Designing a minibinder against p-cresol methylhydroxylase

The target is bacterial p-cresol methylhydroxylase, shown here with a sequence that may cover just one domain: MKSAIRTTIAMAALLGAALPAAGAEPEGKEVFDRYCIHCHGPGNETPGTLQLARTRGKELALLTERTDLAPEYIRHVVRHGLRSMPAFVPSELTDAHLEALVRYLTAGR

The starting binder is: GPMTLREILAKFFLYKMKYVEGEISAEELADKLQKVVAAMKREGQSRETVREAVRLLRRLAEEERGDPEGAEAIRRAIAAAERLL

Folding the sequences together gives this model.
């Protein structure tokens, strides 16, 4: 019971010191990855990103890097759809998840 | 793990987009869409997911109504998906 604890202390490495800030743990990222990423993720096989590159230009294509998205615009598009993007009803993506997504997509502003 | 609904829809959109851009032929479009449907069958996708897939595919076919080859390729995938219902 003596020295073994000692190693755990050292190792504890102080997990607290290595952990990211609490504000960087987004439920909204989980919402994005579950519902949005297959169309709006990076790369050349995600049709939402490809469509936005065509209509808005490459610099506005990847949603996670945009800084111009207004919270109400995100809510509107998600609930009502936009052209080829189908709407999300609350039974699929709840209001709480929508708010988490909005915070995630606007956090870098 | 099995595809989510939105992953399935993304694949349908992608292949139709590639067809419209001229990257794949109408026959390649039919093949790729039917392969997604076959994967849905192998995964035992729910009846609700299949209905949403059919709903989207019908919308995509309607968008191609001025292009009989494209519309027919999509209708072949619709027929395959409806057999899962």

All structures and binding effects below are computed rather than measured, and they may be mistaken.

In round 1, what does R6->N do in the binder's first helix? Result: it ranks far worse than the starting design. The arginine packs against the target's Y35 and F88, donates a hydrogen bond to the backbone of A87 and forms a salt bridge with E92. Asparagine only grazes this area, and is probably too short and polar to cover the two aromatic rings. The starting design remains the running best.

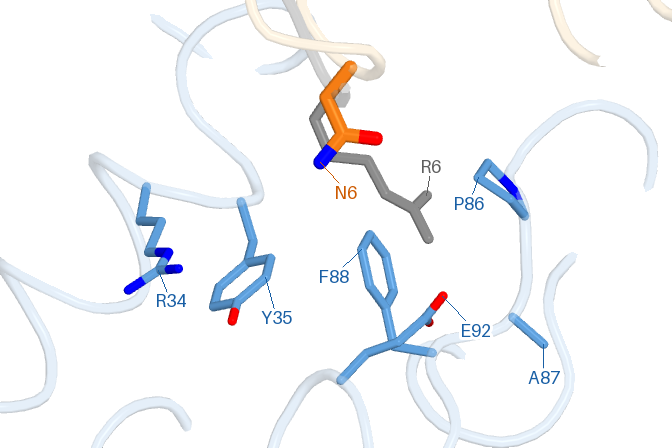
R6->N near target R34, Y35, P86, A87, F88 and E92, with the old side chain in gray, the new one in orange and target residues in blue. Only one of the repeated predictions is pictured each time, with dashes for its possible hydrogen bonds; only those that persist from model to model count as bonds in the text.

How does E7->T, one position along, fare in round 2? Result: it is predicted to diminish binding sharply. The glutamate lies against the target's H38, which the shorter, branched threonine hardly reaches. Binder R6 also loses its hydrogen bond to the target's A87 backbone, so the effect seems to spread to the neighboring position. E7 stays.

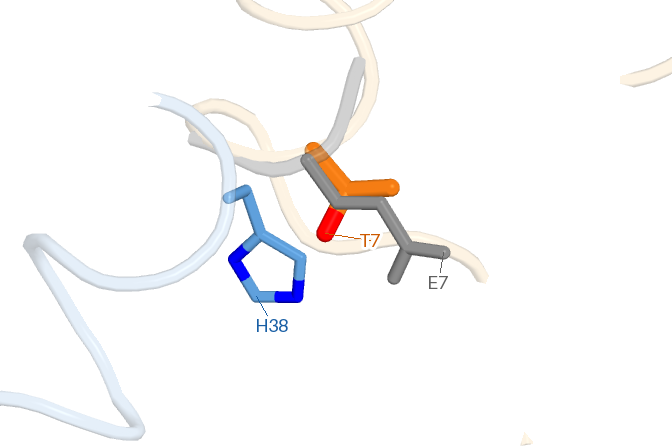
E7->T beside target H38.

What happens in round 3, with A10->D/F13->L/L14->Q/M17->E? Result: the variant comes out far behind in the prediction and is dropped. It has no reliable bound position, so its contacts cannot be read. In the running best, all four original side chains pack around the target's P47. Making this nonpolar face largely polar or charged plausibly spoils the fit, though no single substitution can be blamed.

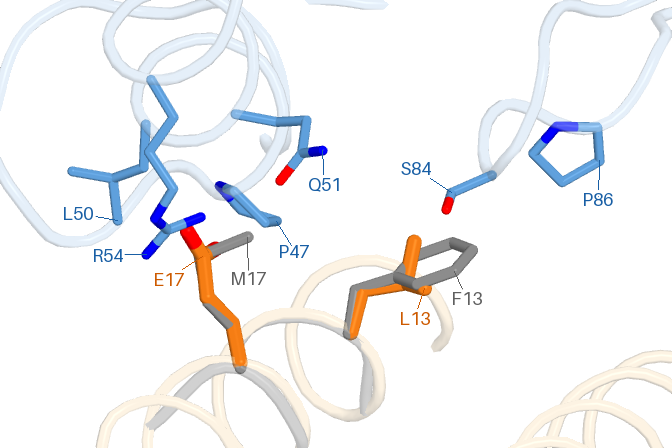
M17->E and F13->L, overlaid on the earlier design's pose, with target P47, L50, Q51, R54, S84 and P86.

Round 4 brings L14->V: what follows from a smaller nonpolar side chain? Result: it ranks worse, and the leucine is kept. Valine packs against the same target residues, E45 and P47. Binder K18 gains a salt bridge to target E45, while binder R59, in the third helix, loses its hydrogen bond to the target's R83 backbone. A small shift of the whole binder may be responsible, but the local contacts do not explain the decline.

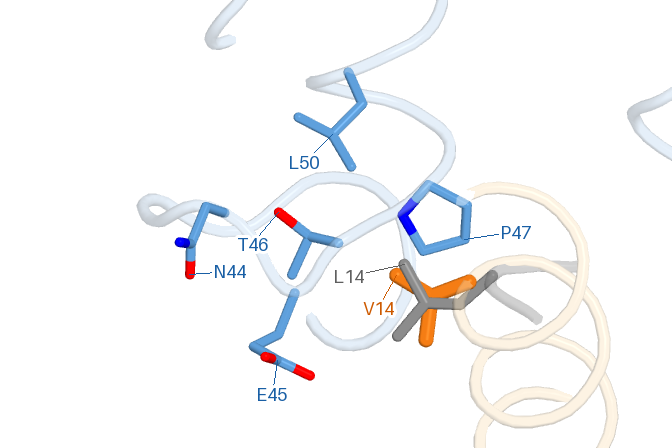
L14->V with target N44, E45, T46, P47 and L50.

And E7->Q in round 5, which keeps the length and removes the charge? Result: it is predicted to diminish binding. Glutamine still packs on the target's H38, although binder R6 comes away from target Y35. The penalty is milder than with threonine, suggesting that reach matters here and that the carboxylate adds something beside the histidine. E7 stays again.

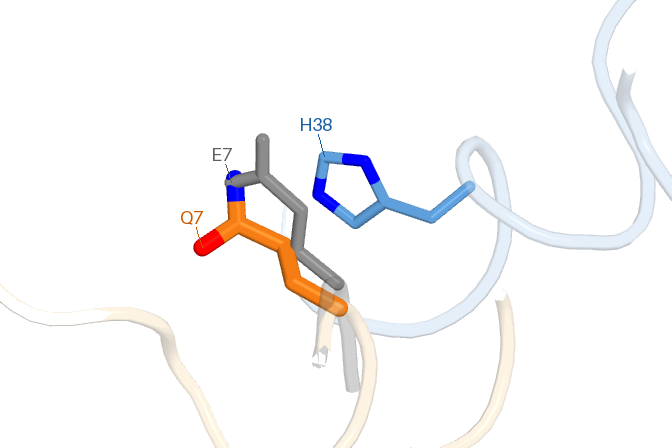
E7->Q beside target H38.

What does M17->D bring in round 6? Result: it comes out behind in the prediction and is set aside. Methionine lies across the target's P47, L50 and Q51. Aspartate gives up all that packing for a salt bridge with target R54. An exposed ion pair competes with water, and this one apparently cannot make up for taking nonpolar cover off the proline.

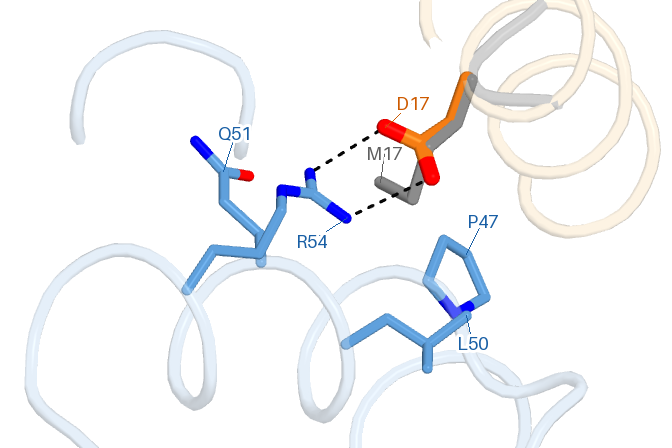
M17->D with target P47, L50, Q51 and R54.

Round 7 enlarges a side chain with A10->L; how does the interface respond? Result: the variant ranks worse and is not kept. Alanine sits against the target's H38 and P47, whereas leucine meets H38 and C39. Around it, binder F13 moves from target P86 toward Q51, binder V20 reaches target R54, and binder K18 pairs with target E45. However, binder R6 and E7 lose their packing on target Y35 and H38, respectively. The extra bulk seems to pry that end of the helix away.

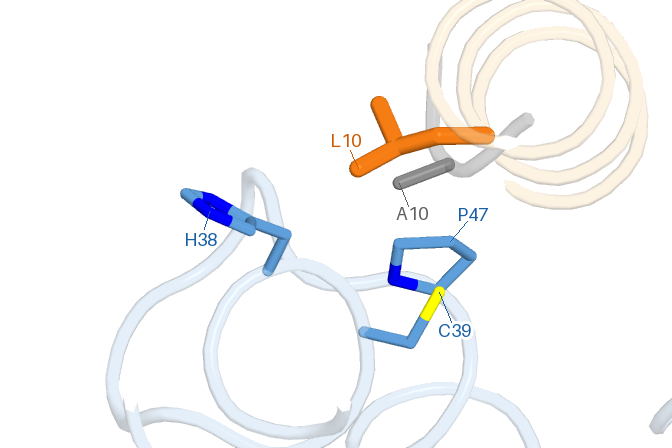
A10->L with target H38, C39 and P47.

What about G1->Q, at the binder's very tip, in round 8? Result: it ranks about the same. Neither residue makes lasting contact with the target, so the chemistry of this loop position probably matters little. The running best is unchanged.

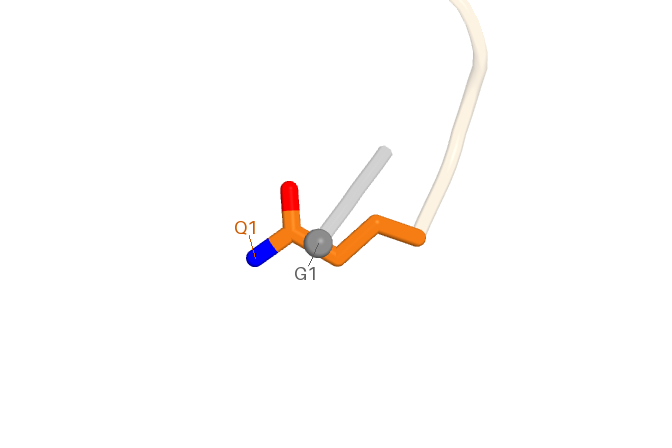
G1->Q, with no target residue near enough to be drawn.

In round 9, where does T4->N/E7->D/L14->E/E21->Q lead? Result: it is predicted to diminish binding greatly, and no dependable complex emerges. In the running best, binder T4 only brushes the target, E7 rests on target H38, L14 on target E45 and P47, and E21 pairs with target R54. A glutamate at position 14 could repel target E45, and the neutral Q21 cannot form a salt bridge. These possibilities cannot be separated, and none of the substitutions is kept.

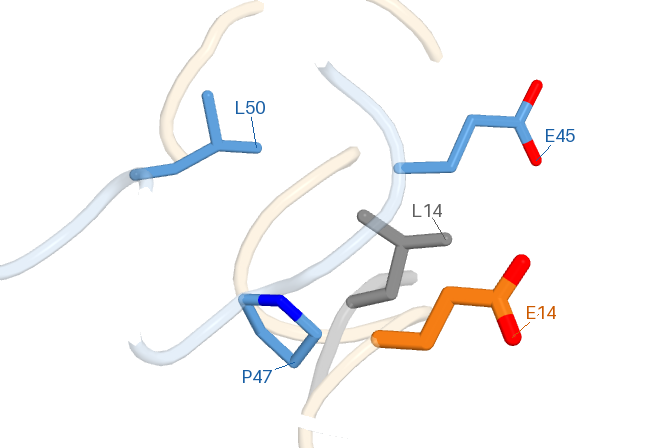
L14->E with target E45, P47 and L50.

What is the effect of L5->A in round 10? Result: it comes out behind in the prediction, so L5 remains. The leucine only skims the target's E92, and alanine makes no consistent contact. Next door, binder R6 loses its hydrogen bond to the target's A87 backbone. The leucine may act indirectly, by holding this end of the helix in place.

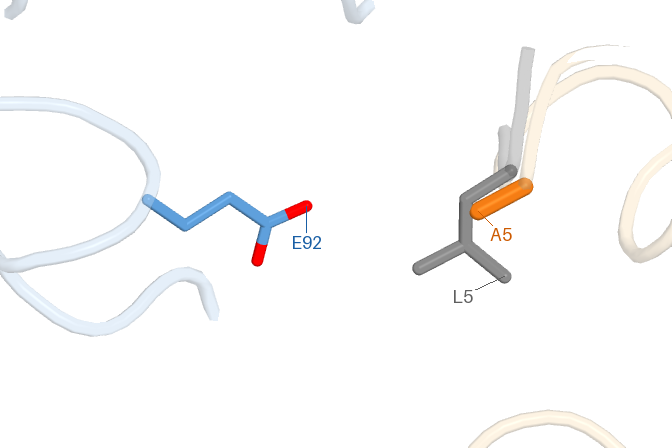
L5->A near target E92.

Round 11 reverses a charge with K18->D; what follows? Result: it ranks far worse and is discarded. The lysine has only a glancing contact with the target's E45, yet with aspartate the binder finds no trustworthy placement. Repulsion between the two acidic groups is a reasonable guess, although so faint an original contact hardly explains the size of the effect.

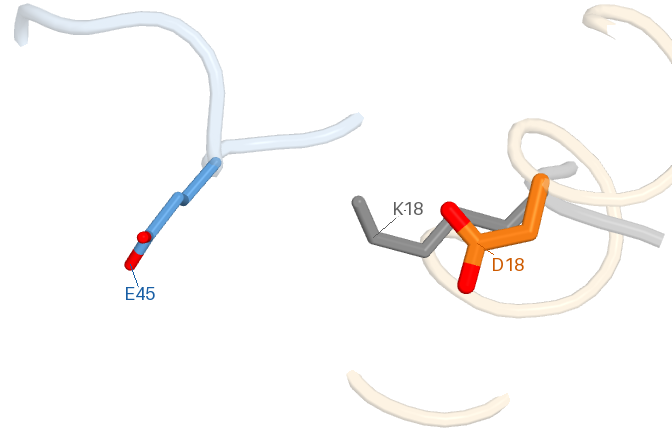
K18->D near target E45.

How does L56->F, in the binder's third helix, fare in round 12? Result: it is predicted to boost binding and becomes the running best. Leucine has no regular contact with the target, while phenylalanine reaches its P86. Aromatic rings pack well against proline rings, which likely helps here. Binder R59 adds a hydrogen bond to the target's M85 backbone, and binder F13 and V20 now pack on target Q51 and R54, respectively. In exchange, binder R6 loses target Y35 and the A87 hydrogen bond, and binder A10 leaves target P47.

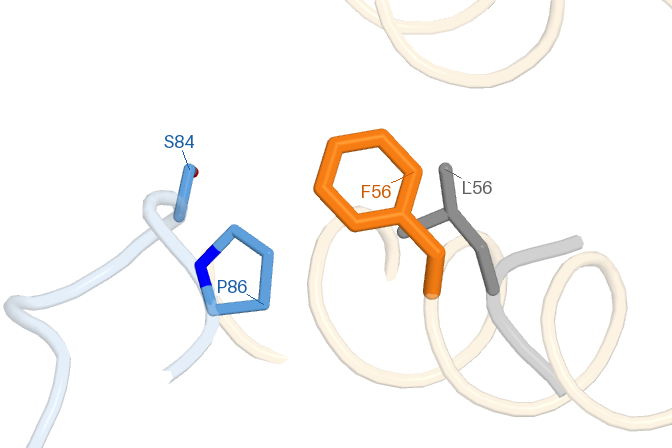
L56->F with target S84 and P86.

With F56 in place, what does F13->W do in round 13? Result: it comes out level in the prediction and is not adopted. Phenylalanine packs on the target's P47, Q51 and S84. Tryptophan keeps these, extends to C39, G48 and M85, and hydrogen bonds to Q51. Meanwhile binder E63 loses its salt bridge with target R83, which may cancel the benefit of the broader ring.

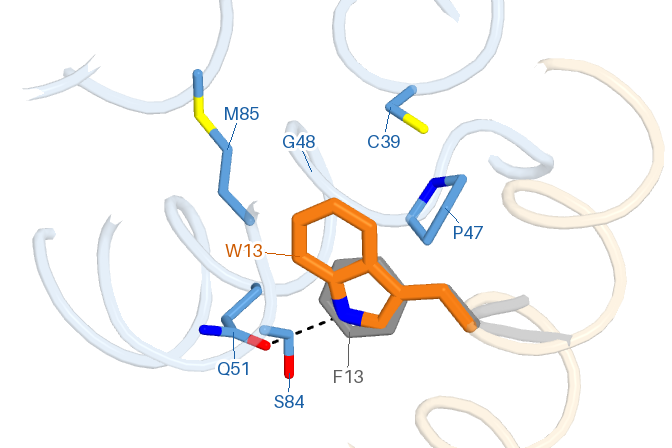
F13->W with target C39, P47, G48, Q51, S84 and M85.

What of L14->F in round 14? Result: it ranks worse than the running best, which keeps its leucine. Phenylalanine retains the packing on the target's E45 and P47 and also reaches L50. Nothing in these contacts accounts for the decline; touching more of the target does not guarantee a better prediction.

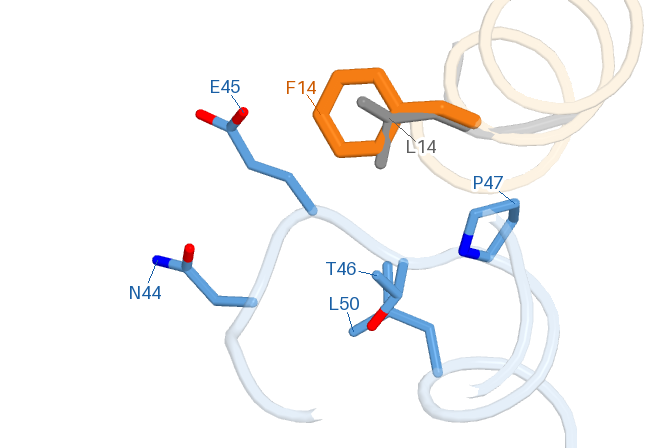
L14->F with target N44, E45, T46, P47 and L50.

Round 15 tries A10->L on the design carrying F56; what happens in this setting? Result: it is again predicted to diminish binding. Alanine here packs only on the target's H38, and leucine adds P47. Binder L9, F13 and F56 also pick up target P86, G48 and S84, respectively. Yet binder E7 loses target H38, just as in round 7, which suggests that a bulky residue at position 10 crowds it out. A10 stays.

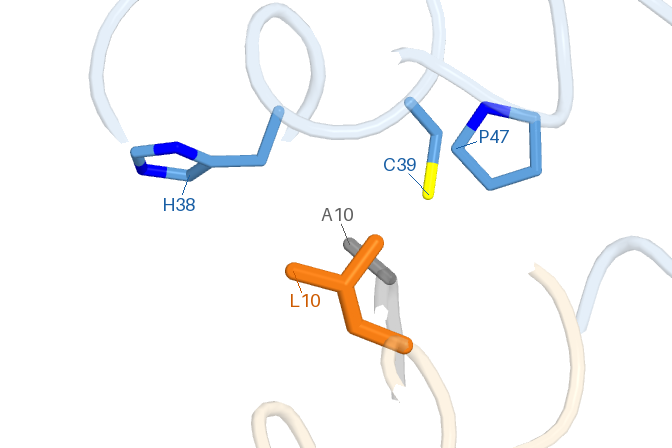
A10->L with target H38, C39 and P47.

In round 16, what comes of F13->W/L14->F/K16->Q/M17->V? Result: the combination comes out ahead in the prediction and becomes the running best. W13 makes the broad contacts seen in round 13, including the hydrogen bond to target Q51, and F14 covers target E45, P47 and L50. Q16, like the lysine before it, only brushes target Q51 and S84. V17 keeps target P47 but gives up L50 and Q51. Binder A10 regains target P47, while binder V20 leaves target R54.

Alone, W13 makes no difference and F14 ranks worse, while Q16 and V17 are never tested singly. Perhaps the compact valine leaves room for both larger rings, but the credit belongs to the set.

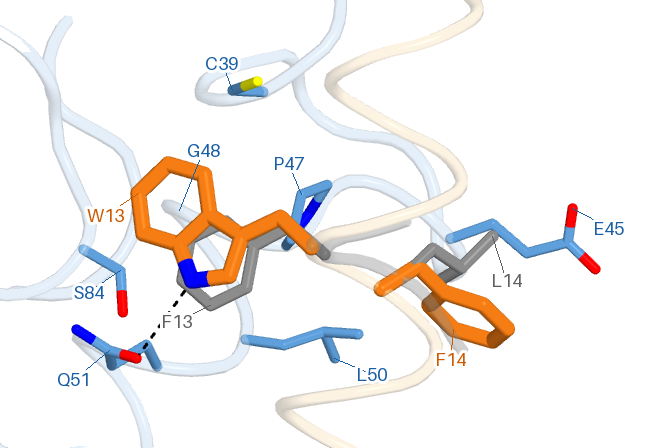
F13->W and L14->F with target C39, E45, P47, G48, L50, Q51 and S84.

How does E7->S/W13->K/R55->K/F56->L fare in round 17? Result: it ranks far worse, with no credible bound arrangement, and is dropped. The substitutions remove the binder's tryptophan from beside target P47, its phenylalanine from target P86 and its glutamate from target H38. Binder R55 has no stable target contact to lose. Earlier rounds make the changes at 7 and 56 suspect, and lysine is a poor substitute for a tightly packed ring, but their shares are unknown.

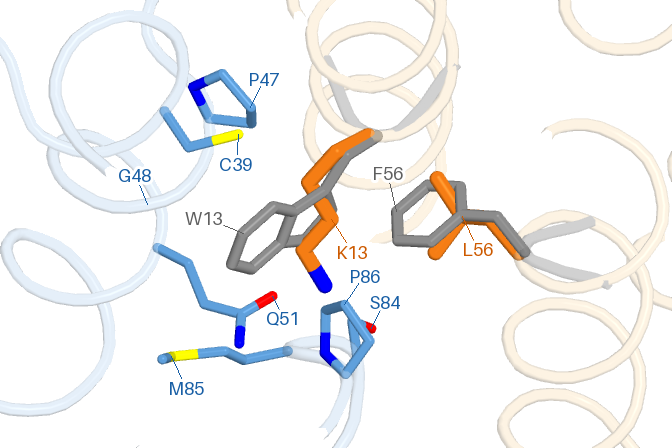
W13->K and F56->L, overlaid on the earlier design's pose, with target C39, P47, G48, Q51, S84, M85 and P86.

What does R6->M do in round 18? Result: it is predicted to boost binding and is carried forward. By now the arginine packs on the target's F88 and pairs with E92. Methionine gives up that salt bridge but packs on both Y35 and F88. It ranks better even though binder E52 now lies close to the like-charged target E92. Taken with the asparagine of round 1, this suggests that the position needs a long side chain with nonpolar surface more than it needs a charge.

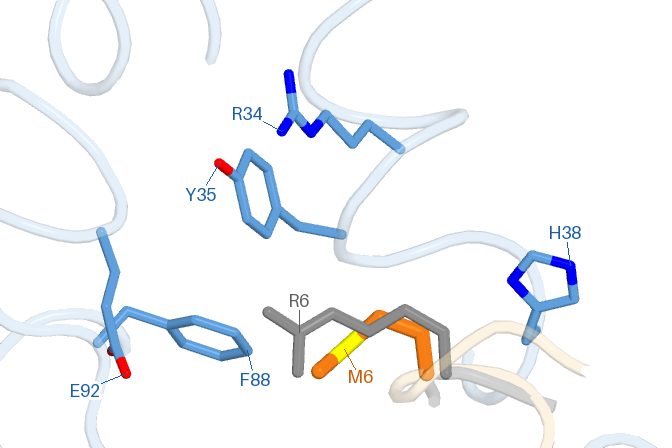
R6->M with target R34, Y35, H38, F88 and E92.

The overall best is therefore the round 18 design, carrying R6->M/F13->W/L14->F/K16->Q/M17->V/L56->F. It ranks far better than the start, and its interface is predicted with confidence: GPMTLMEILAKFWFYQVKYVEGEISAEELADKLQKVVAAMKREGQSRETVREAVRFLRRLAEEERGDPEGAEAIRRAIAAAERLL

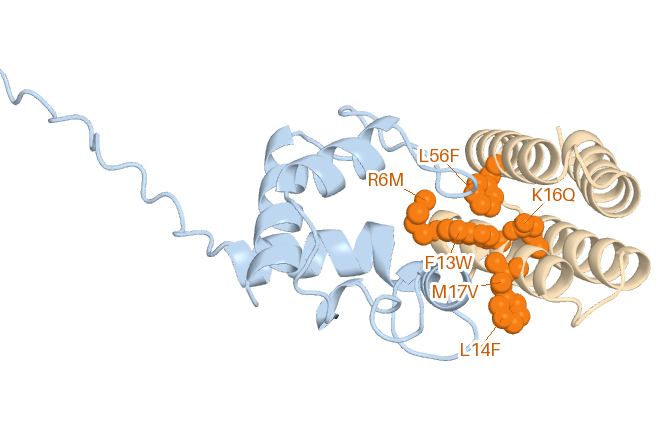
The final complex, with the target in pale blue, the binder in pale orange and side chains that differ from the start as orange spheres.

So what does this target want from a binder? The predictions favor a largely nonpolar face on the first helix, centered on the target's P47. Binder position 10 suits a small alanine, while aromatic rings at 13 and 14 do well as a set with glutamine at 16 and valine at 17. Position 6 favors a long, flexible, nonpolar side chain against target Y35 and F88, and position 7 a glutamate against target H38.

On the third helix, the predictions favor phenylalanine at 56 against target P86. Beside it in the modelled complex, binder R59 hydrogen bonds to the backbone of target R83 and M85, binder L60 packs on target S84, and binder E63 pairs with target R83, though these three are never varied.

The predictions disfavor short polar residues at binder positions 6 and 7, extra bulk at 10, aspartate at 17 or 18, and trimming the leucine at 5. Above all, they argue against trading the nonpolar packing around the target's P47 for charged groups, even when a new salt bridge comes with the trade.